Design review of a minibinder against ribosomal protein uL10

The target is large ribosomal subunit protein uL10 from Fusobacterium nucleatum subsp. nucleatum.

Target sequence: MATQVKKELVAELVEKIKKAQSVVFVDYQGIKVNEETLLRKQMRENGAEYLVAKNRLFKIALKESGVEDSFDEILEGSTAFAFGYNDPVAPAKAVFDLAKAKAKAKLDVFKIKGGYLTGKKVSVKEVEELAKLPSREQLLSMLLNSMLGPIRKLAYATVAIADKKEGSAE

Starting binder: GYEDEIPILSILLMILEILIKDFKEKGDHRKVKKLEKAKEELQKELDEVKAKRKKEKEKKHHHH

Predicted starting complex, target first:
């Protein structure tokens, strides 16, 4: 009975992983009930889902989904999963906004652990960059209307900041 | 290194791949054509950024 329940939970996770355009991993420590309620609402409104699952079951689900990257160092401790089914940006933005609010309050909780985008493991830094993008709908509008200038400037500023590290504006 | 610093262009190209796939499945070839053109342009910019960083690393290594 317990083994069958775990098999069903793994199968459900595999379905979600295969359906998702993005998955964000977060340490859910320090999330308050009202904050979790608002986060889940924001997720639902944007075609996303926030859930907590056992790390071991999620590791099995990743392997069964054909994901070759290792998430062992991420899948320890308190882990929640934010799935983006319709908008790859939405889960990252929602989680990042709350993580940023906790950091601003000087609380060392609710930290992004990493992510998964288009079949590839992505770092915490990459999830943070993803979170800063316009929504799928806004990006689509910009791309279809040849508004590449603002997009290039954002990307160019990211590269320029890396190049200027030695000359330091910071 | 460079593998740890995926620029925002790389993330945008991944999102473009998602969008192109979605509209191909819908049969909206007009949007696919526009998105593939945008992908081409952003890929060129990513390639230029990578080439610039490679030249800068080589200069730094070979500077007297």

All structures and outcomes here are computed predictions of the binding interface, not measurements.

The first candidate swaps binder leucine 12 to glutamine, arginine 53 to histidine and glutamate 56 to arginine. Leu12, in helix 1, rests against target Leu133, Leu139 and Ile151; in helix 2, Arg53 grazes target Ala162 and Glu56 has no stable partner. Compared with the parent, meaning the best design so far, the candidate is predicted to reduce affinity. It has no reliable pose. A polar amide in a hydrophobic pocket is the likeliest cause, though the swaps are not separated.

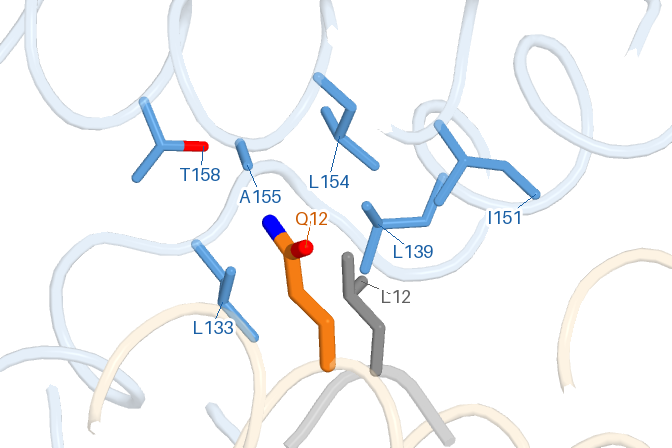
Leucine 12 to glutamine near target Leu133, Leu139 and Ile151, with the old side chain gray, the new one orange and target residues blue. Here and below, any dashes link polar atoms that lie close in one sampled model; a bond that most other predictions lack is treated as absent in the text.

Isoleucine 18 to leucine comes with valine 49 to phenylalanine. Ile18 contacts target Gln21, Pro88 and Thr118, and Val49 meets target Val159. Set against the parent, predicted binding is indistinguishable. Leu18 keeps the same partners, as suits an isomer, and Phe49 shifts to target Tyr156.

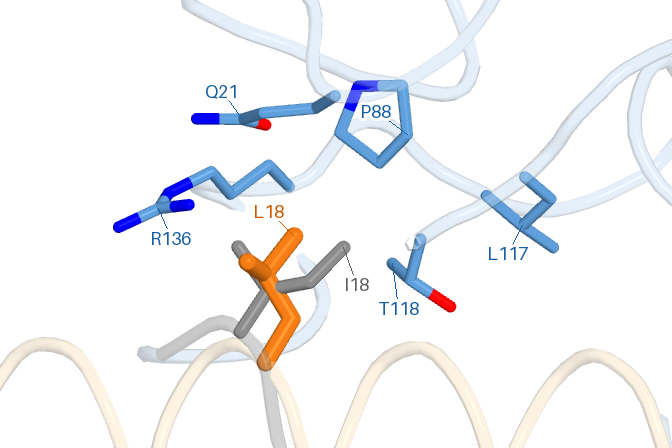
Isoleucine 18 to leucine beside target Gln21, Pro88 and Thr118.

Next are glutamate 3 to tyrosine and aspartate 22 to serine. Glu3 has no lasting contact, while Asp22 forms a salt bridge with target Arg136. The pair appears detrimental to predicted binding. Tyr3 reaches target Lys125, but Ser22 only brushes Arg136, so the lost charge pair probably outweighs the new packing.

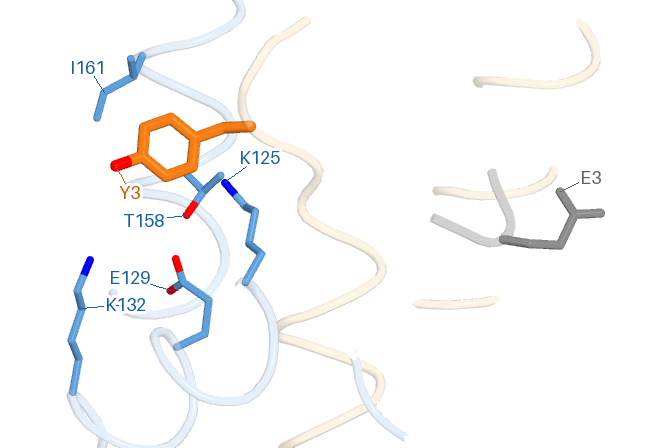
Glutamate 3 to tyrosine near target Lys125 and Glu129, with the old binder laid onto the new pose.

Isoleucine 8 and isoleucine 18 both go to methionine. Ile8 lies on target Leu133, Leu154 and Ala155, and Ile18 on target Gln21, Pro88 and Thr118. Relative to the parent, modelled binding improves, and both swaps are carried forward. Met8 trades Leu154 for target Glu129, Met18 keeps its partners, and binder Asp4 gains a salt bridge with target Lys125. Flexible side chains may let helix 1 settle better, but neither swap can be credited alone.

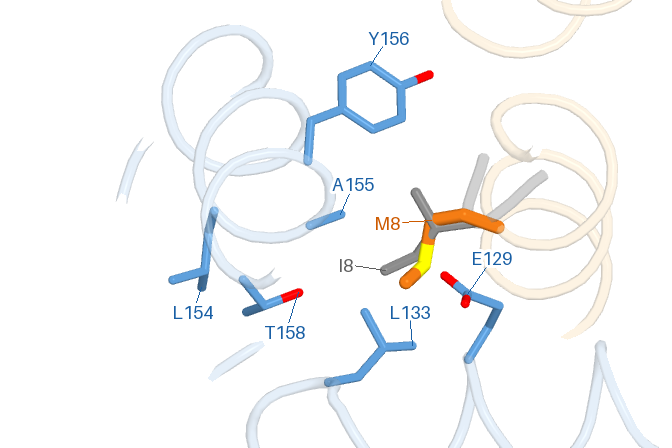
Isoleucine 8 to methionine among target Glu129, Leu133, Leu154 and Ala155.

Glutamate 5 to methionine joins methionine 8 to leucine. Glu5 leans on target Tyr156, and Met8 on target Glu129, Leu133 and Ala155. These swaps are predicted to preserve affinity. Met5 hardly reaches Tyr156 and Leu8 retains only Glu129, but binder Pro7 picks up target Glu126, which may compensate. Methionine seems dispensable at position 8.

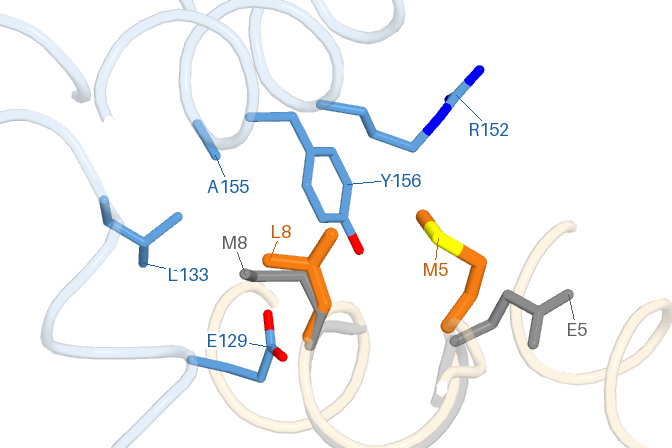
Methionine 8 to leucine and glutamate 5 to methionine, with target Glu129, Leu133 and Tyr156.

In helix 2, glutamate 41 goes to proline and glutamate 45 to isoleucine. Glu41 touches target Leu148, and Glu45 pairs with target Arg152. This variant's computed binding is inferior to the parent's. Pro41 merely skims Leu148, and Ile45 leaves the arginine to graze target Val159. Both the missing salt bridge and proline's disruption of helical hydrogen bonding could contribute.

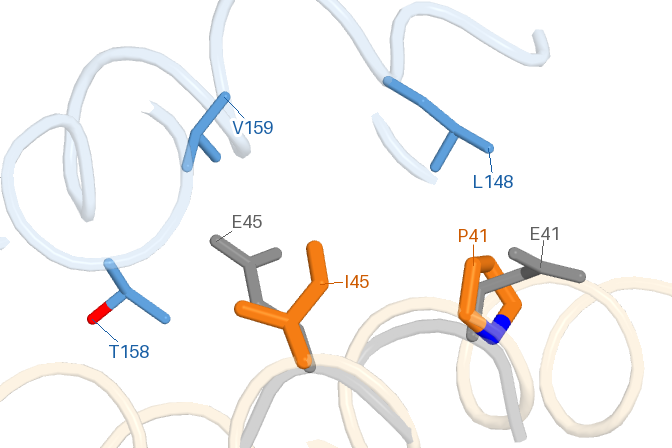
Glutamate 45 to isoleucine and glutamate 41 to proline near target Leu148 and Val159, with the old binder laid onto the new pose.

Another candidate combines glutamate 5 to aspartate with leucine 12 to methionine. Glu5 contacts target Tyr156, and Leu12 sits among target Leu133, Leu139 and Ile151. The combination appears inconsequential for predicted binding. Asp5 forms a salt bridge with target Arg152 and a hydrogen bond to Tyr156, while Met12 exchanges Leu139 for Arg152. Binder Leu35 loses target Leu143, so gains and losses may cancel.

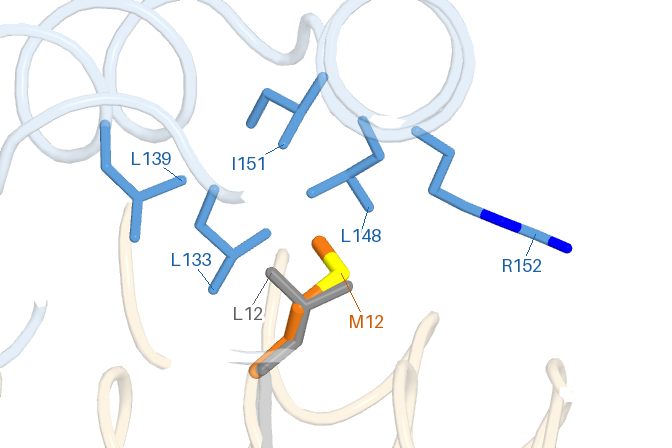
Leucine 12 to methionine with target Leu133, Leu139, Ile151 and Arg152.

Tyrosine 2 to leucine accompanies alanine 38 to glutamine. Tyr2 rests on target Val159, and Ala38 lightly touches target Leu143 and Leu148. Against the parent, modelled binding is essentially unchanged. Leu2 has no steady partner, while Gln38 lies against Leu143 and hydrogen-bonds to target Ser146. Binder Leu35 again loses Leu143, so the glutamine may simply displace existing packing.

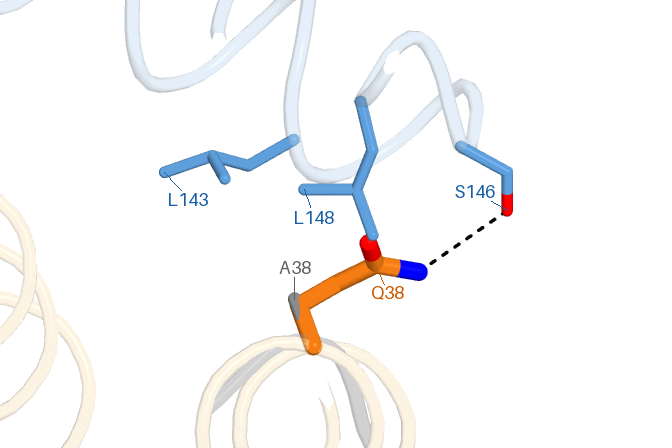
Alanine 38 to glutamine beside target Leu143, Ser146 and Leu148.

Leucine 12 to methionine returns with lysine 34 to serine. Leu12 occupies its pocket of target Leu133, Leu139 and Ile151, and Lys34 lies along target Leu144. Affinity is expected to stay about level with the parent's. Met12 keeps only Leu133, and Ser34 meets target Met147. Methionine is tolerated in both pairings, plausibly because it is hydrophobic and adaptable.

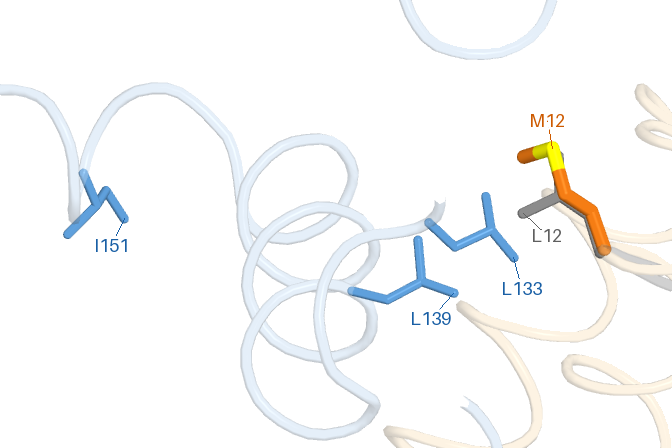
Leucine 12 to methionine facing target Leu133, Leu139 and Ile151.

Proline 7 goes to glutamine and methionine 14 to isoleucine. Pro7 touches target Lys125, while Met14 spans target Leu117, Lys120 and Val122 on the strands. Beside the parent, this variant is predicted to be the weaker binder. Gln7 only grazes Lys125 and target Glu129, Ile14 loses Val122, and binder Leu12 loses target Leu139. The shorter, branched isoleucine may lack the necessary reach, though Gln7 could share the blame.

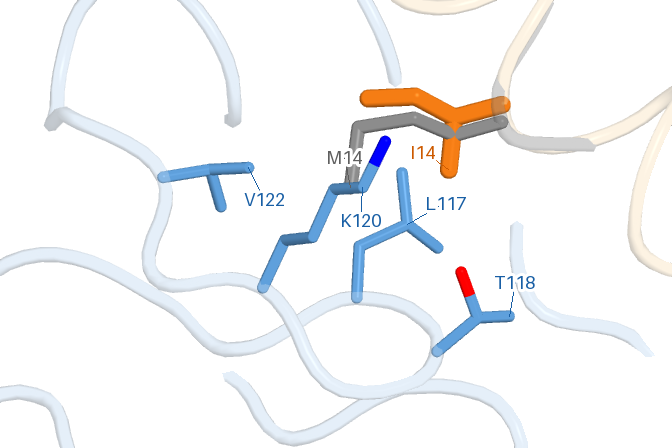
Methionine 14 to isoleucine against target Leu117, Lys120 and Val122.

Aspartate 4 to alanine, phenylalanine 23 to tryptophan and leucine 35 to phenylalanine come together. Asp4 pairs with target Lys125, Phe23 covers target Leu140, and Leu35 meets target Leu140, Leu143 and Leu144. The set appears harmful to computed binding. Ala4 cannot make the salt bridge, the larger aromatics find no new partners, and binder Leu12 loses target Leu139. Lost charge, added bulk or both may be responsible.

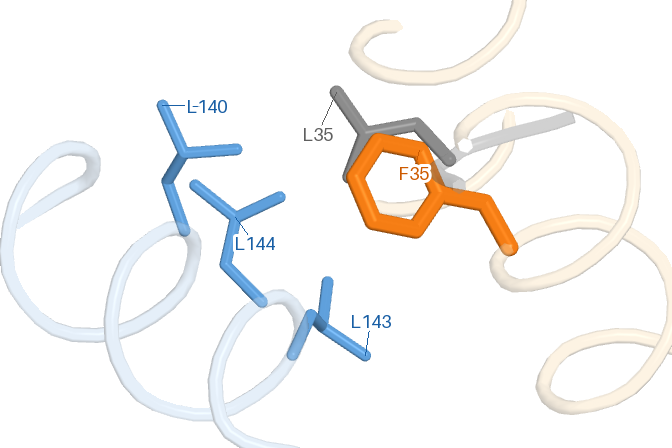
Leucine 35 to phenylalanine over target Leu140, Leu143 and Leu144.

Leucine 12 to glutamine now joins isoleucine 15 to phenylalanine and glutamate 45 to lysine. Leu12 contacts target Leu133, Leu139 and Ile151, Ile15 shares Leu139, and Glu45 pairs with target Arg152. Predicted binding deteriorates sharply, and no dependable pose emerges. Each swap is suspect: glutamine brings polarity to the pocket, phenylalanine may crowd it, and lysine could repel the arginine.

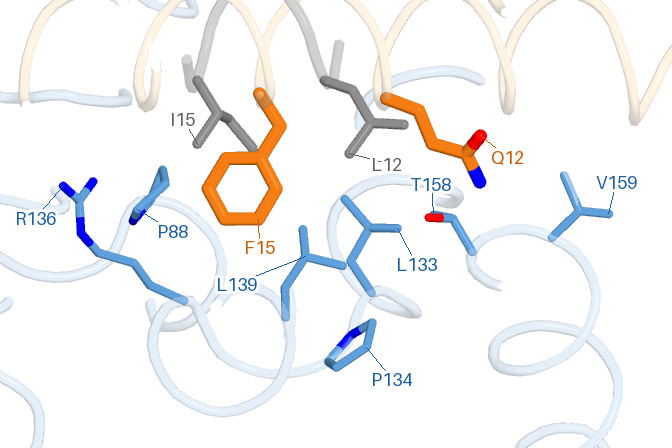
Isoleucine 15 to phenylalanine and leucine 12 to glutamine, with target Pro88, Leu133 and Leu139.

The next candidate takes tyrosine 2 to lysine, isoleucine 11 to valine and leucine 12 to isoleucine. Tyr2 touches target Val159; Ile11, target Leu117, Glu126 and Leu130; and Leu12, target Leu133, Leu139 and Ile151. The swaps are predicted to enhance affinity, and all enter the parent. Lys2 hardly meets Val159, Val11 drops Leu117 and Ile12 drops Leu139, while binder Met8 gains target Leu154. Compact side chains may seat the helix better, but the contacts do not clearly explain the gain.

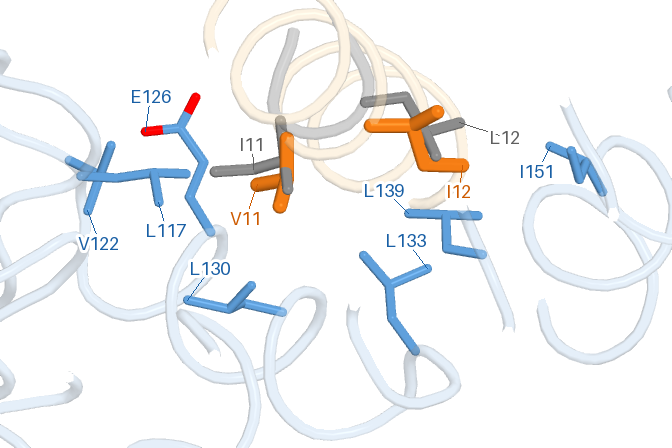
Isoleucine 11 to valine and leucine 12 to isoleucine near target Glu126, Leu130, Leu133 and Ile151.

Isoleucine 12 to tyrosine is paired with valine 49 to tryptophan. Ile12 nestles against target Leu133 and Ile151, and Val49 skims target Tyr156. The variant's modelled binding is far inferior to the parent's, with no trustworthy pose. Since phenylalanine was tolerated at 49, suspicion falls on Tyr12, probably too large and polar for the pocket, although tryptophan is not cleared.

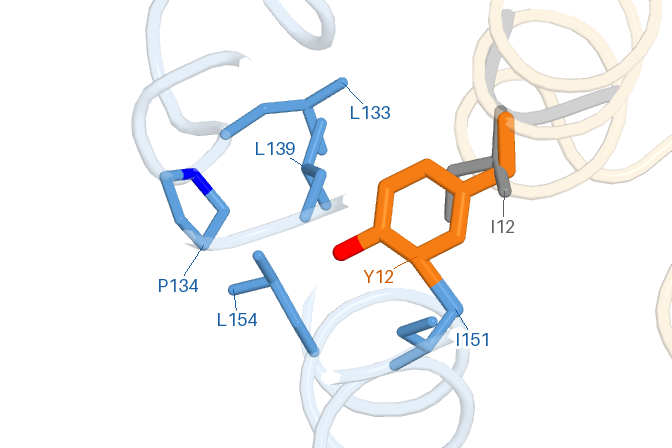
Isoleucine 12 to tyrosine among target Leu133, Leu139 and Ile151.

Glutamate 5 goes to isoleucine and glutamate 17 to aspartate. Glu5 lies against target Ala155, Tyr156 and Val159, and Glu17 brushes target Lys120. These swaps appear to matter little for predicted binding. Ile5 keeps only Tyr156, and Asp17 has no stable contact. Having also accepted methionine and aspartate, position 5 looks permissive.

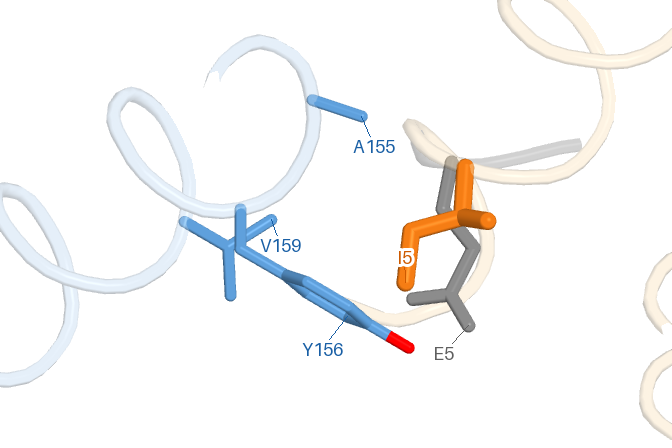
Glutamate 5 to isoleucine beside target Ala155, Tyr156 and Val159.

Proline 7 to leucine comes with alanine 38 to serine. Pro7 contacts target Lys125 and Glu126, and Ala38 grazes target Leu143 and Leu148. Relative to the parent, computed binding holds steady. Leu7 keeps both partners, and Ser38 hydrogen-bonds to the backbone of Leu143. That gain may be offset by losses elsewhere, including the salt bridge from binder Glu41 to target Arg152.

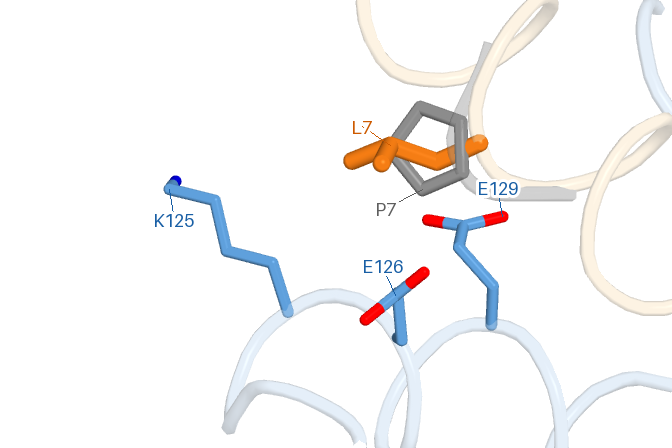
Proline 7 to leucine next to target Lys125, Glu126 and Glu129.

Leucine 19 goes to lysine and lysine 34 to arginine. Leu19 rests on target Arg136 and Leu140, and Lys34 on target Leu144. The pair is predicted to lower affinity. Arg34 keeps Leu144, but Lys19 leaves Leu140 and scarcely touches Arg136. The salt bridges from binder Asp22 to Arg136 and binder Glu41 to target Arg152 also disappear. A positive charge replacing hydrophobic packing beside an arginine is the likely problem.

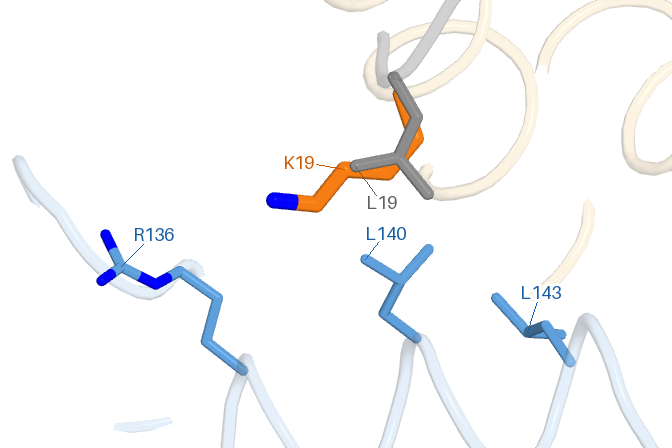
Leucine 19 to lysine near target Arg136, Leu140 and Leu143.

Proline 7 to alanine accompanies glutamate 45 to aspartate. Pro7 touches target Lys125 and Glu126, while Glu45 pairs with target Arg152 and hydrogen-bonds to target Tyr156. Set against the parent, predicted binding is superior, and both swaps are kept. Ala7 adds target Glu129, and Asp45 holds the salt bridge while releasing Tyr156. Binder Val11 gains target Leu117, and binder Leu42 gains target Ile151. Smaller side chains may let the helices sit closer; proline removal alone is an unlikely explanation, since candidates with glutamine or leucine there did not improve.

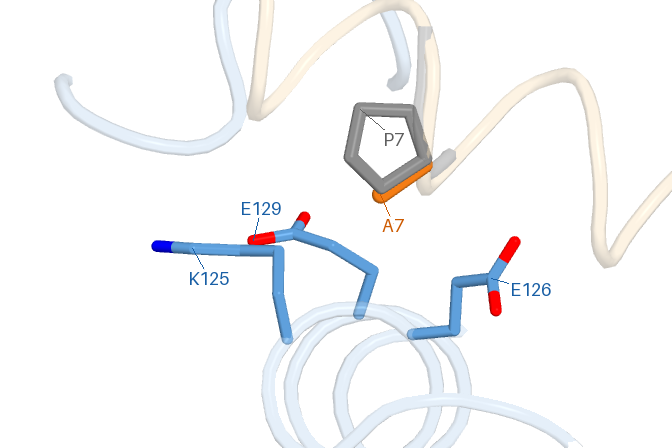
Proline 7 to alanine against target Lys125, Glu126 and Glu129.

That candidate is the best overall, with a confidently modelled interface and predicted binding far better than the start's. It carries Lys2, Ala7, Met8, Val11, Ile12, Met18 and Asp45.

Final binder: GKEDEIAMLSVILMILEMLIKDFKEKGDHRKVKKLEKAKEELQKDLDEVKAKRKKEKEKKHHHH

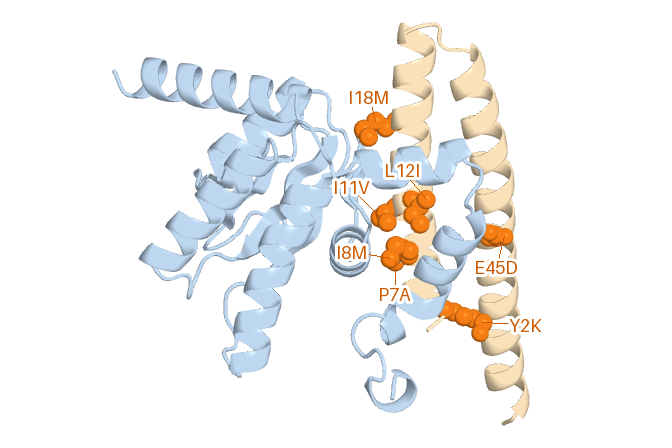
The final complex, with the target pale blue, the binder pale orange and side chains that differ from the start as orange spheres.

The predictions favor an aliphatic face on binder helix 1: methionine or leucine at 8, valine at 11 against target Leu130, and isoleucine at 12 against target Leu133 and Ile151. Met14 reaches the target's strands, Ile15 and Met18 meet target Pro88, and alanine suits position 7. Binder Leu19, Phe23 and Leu35 cover the patch of target Leu140, Leu143 and Leu144. Around this core, the models favor acidic binder residues: Asp4 for target Lys125, Asp22 for target Arg136, and Glu41 and Asp45 for target Arg152. Binder positions 5, 17 and 38 seem forgiving.

Because swaps always came in groups, the cautions are inferences. The predictions argue against glutamine or tyrosine at 12, shortening Met14, extra aromatic bulk at 15, 23 or 35, proline at 41, and lysine at 19 or 45. Above all, they favor keeping the core hydrophobic and the salt bridges around it intact.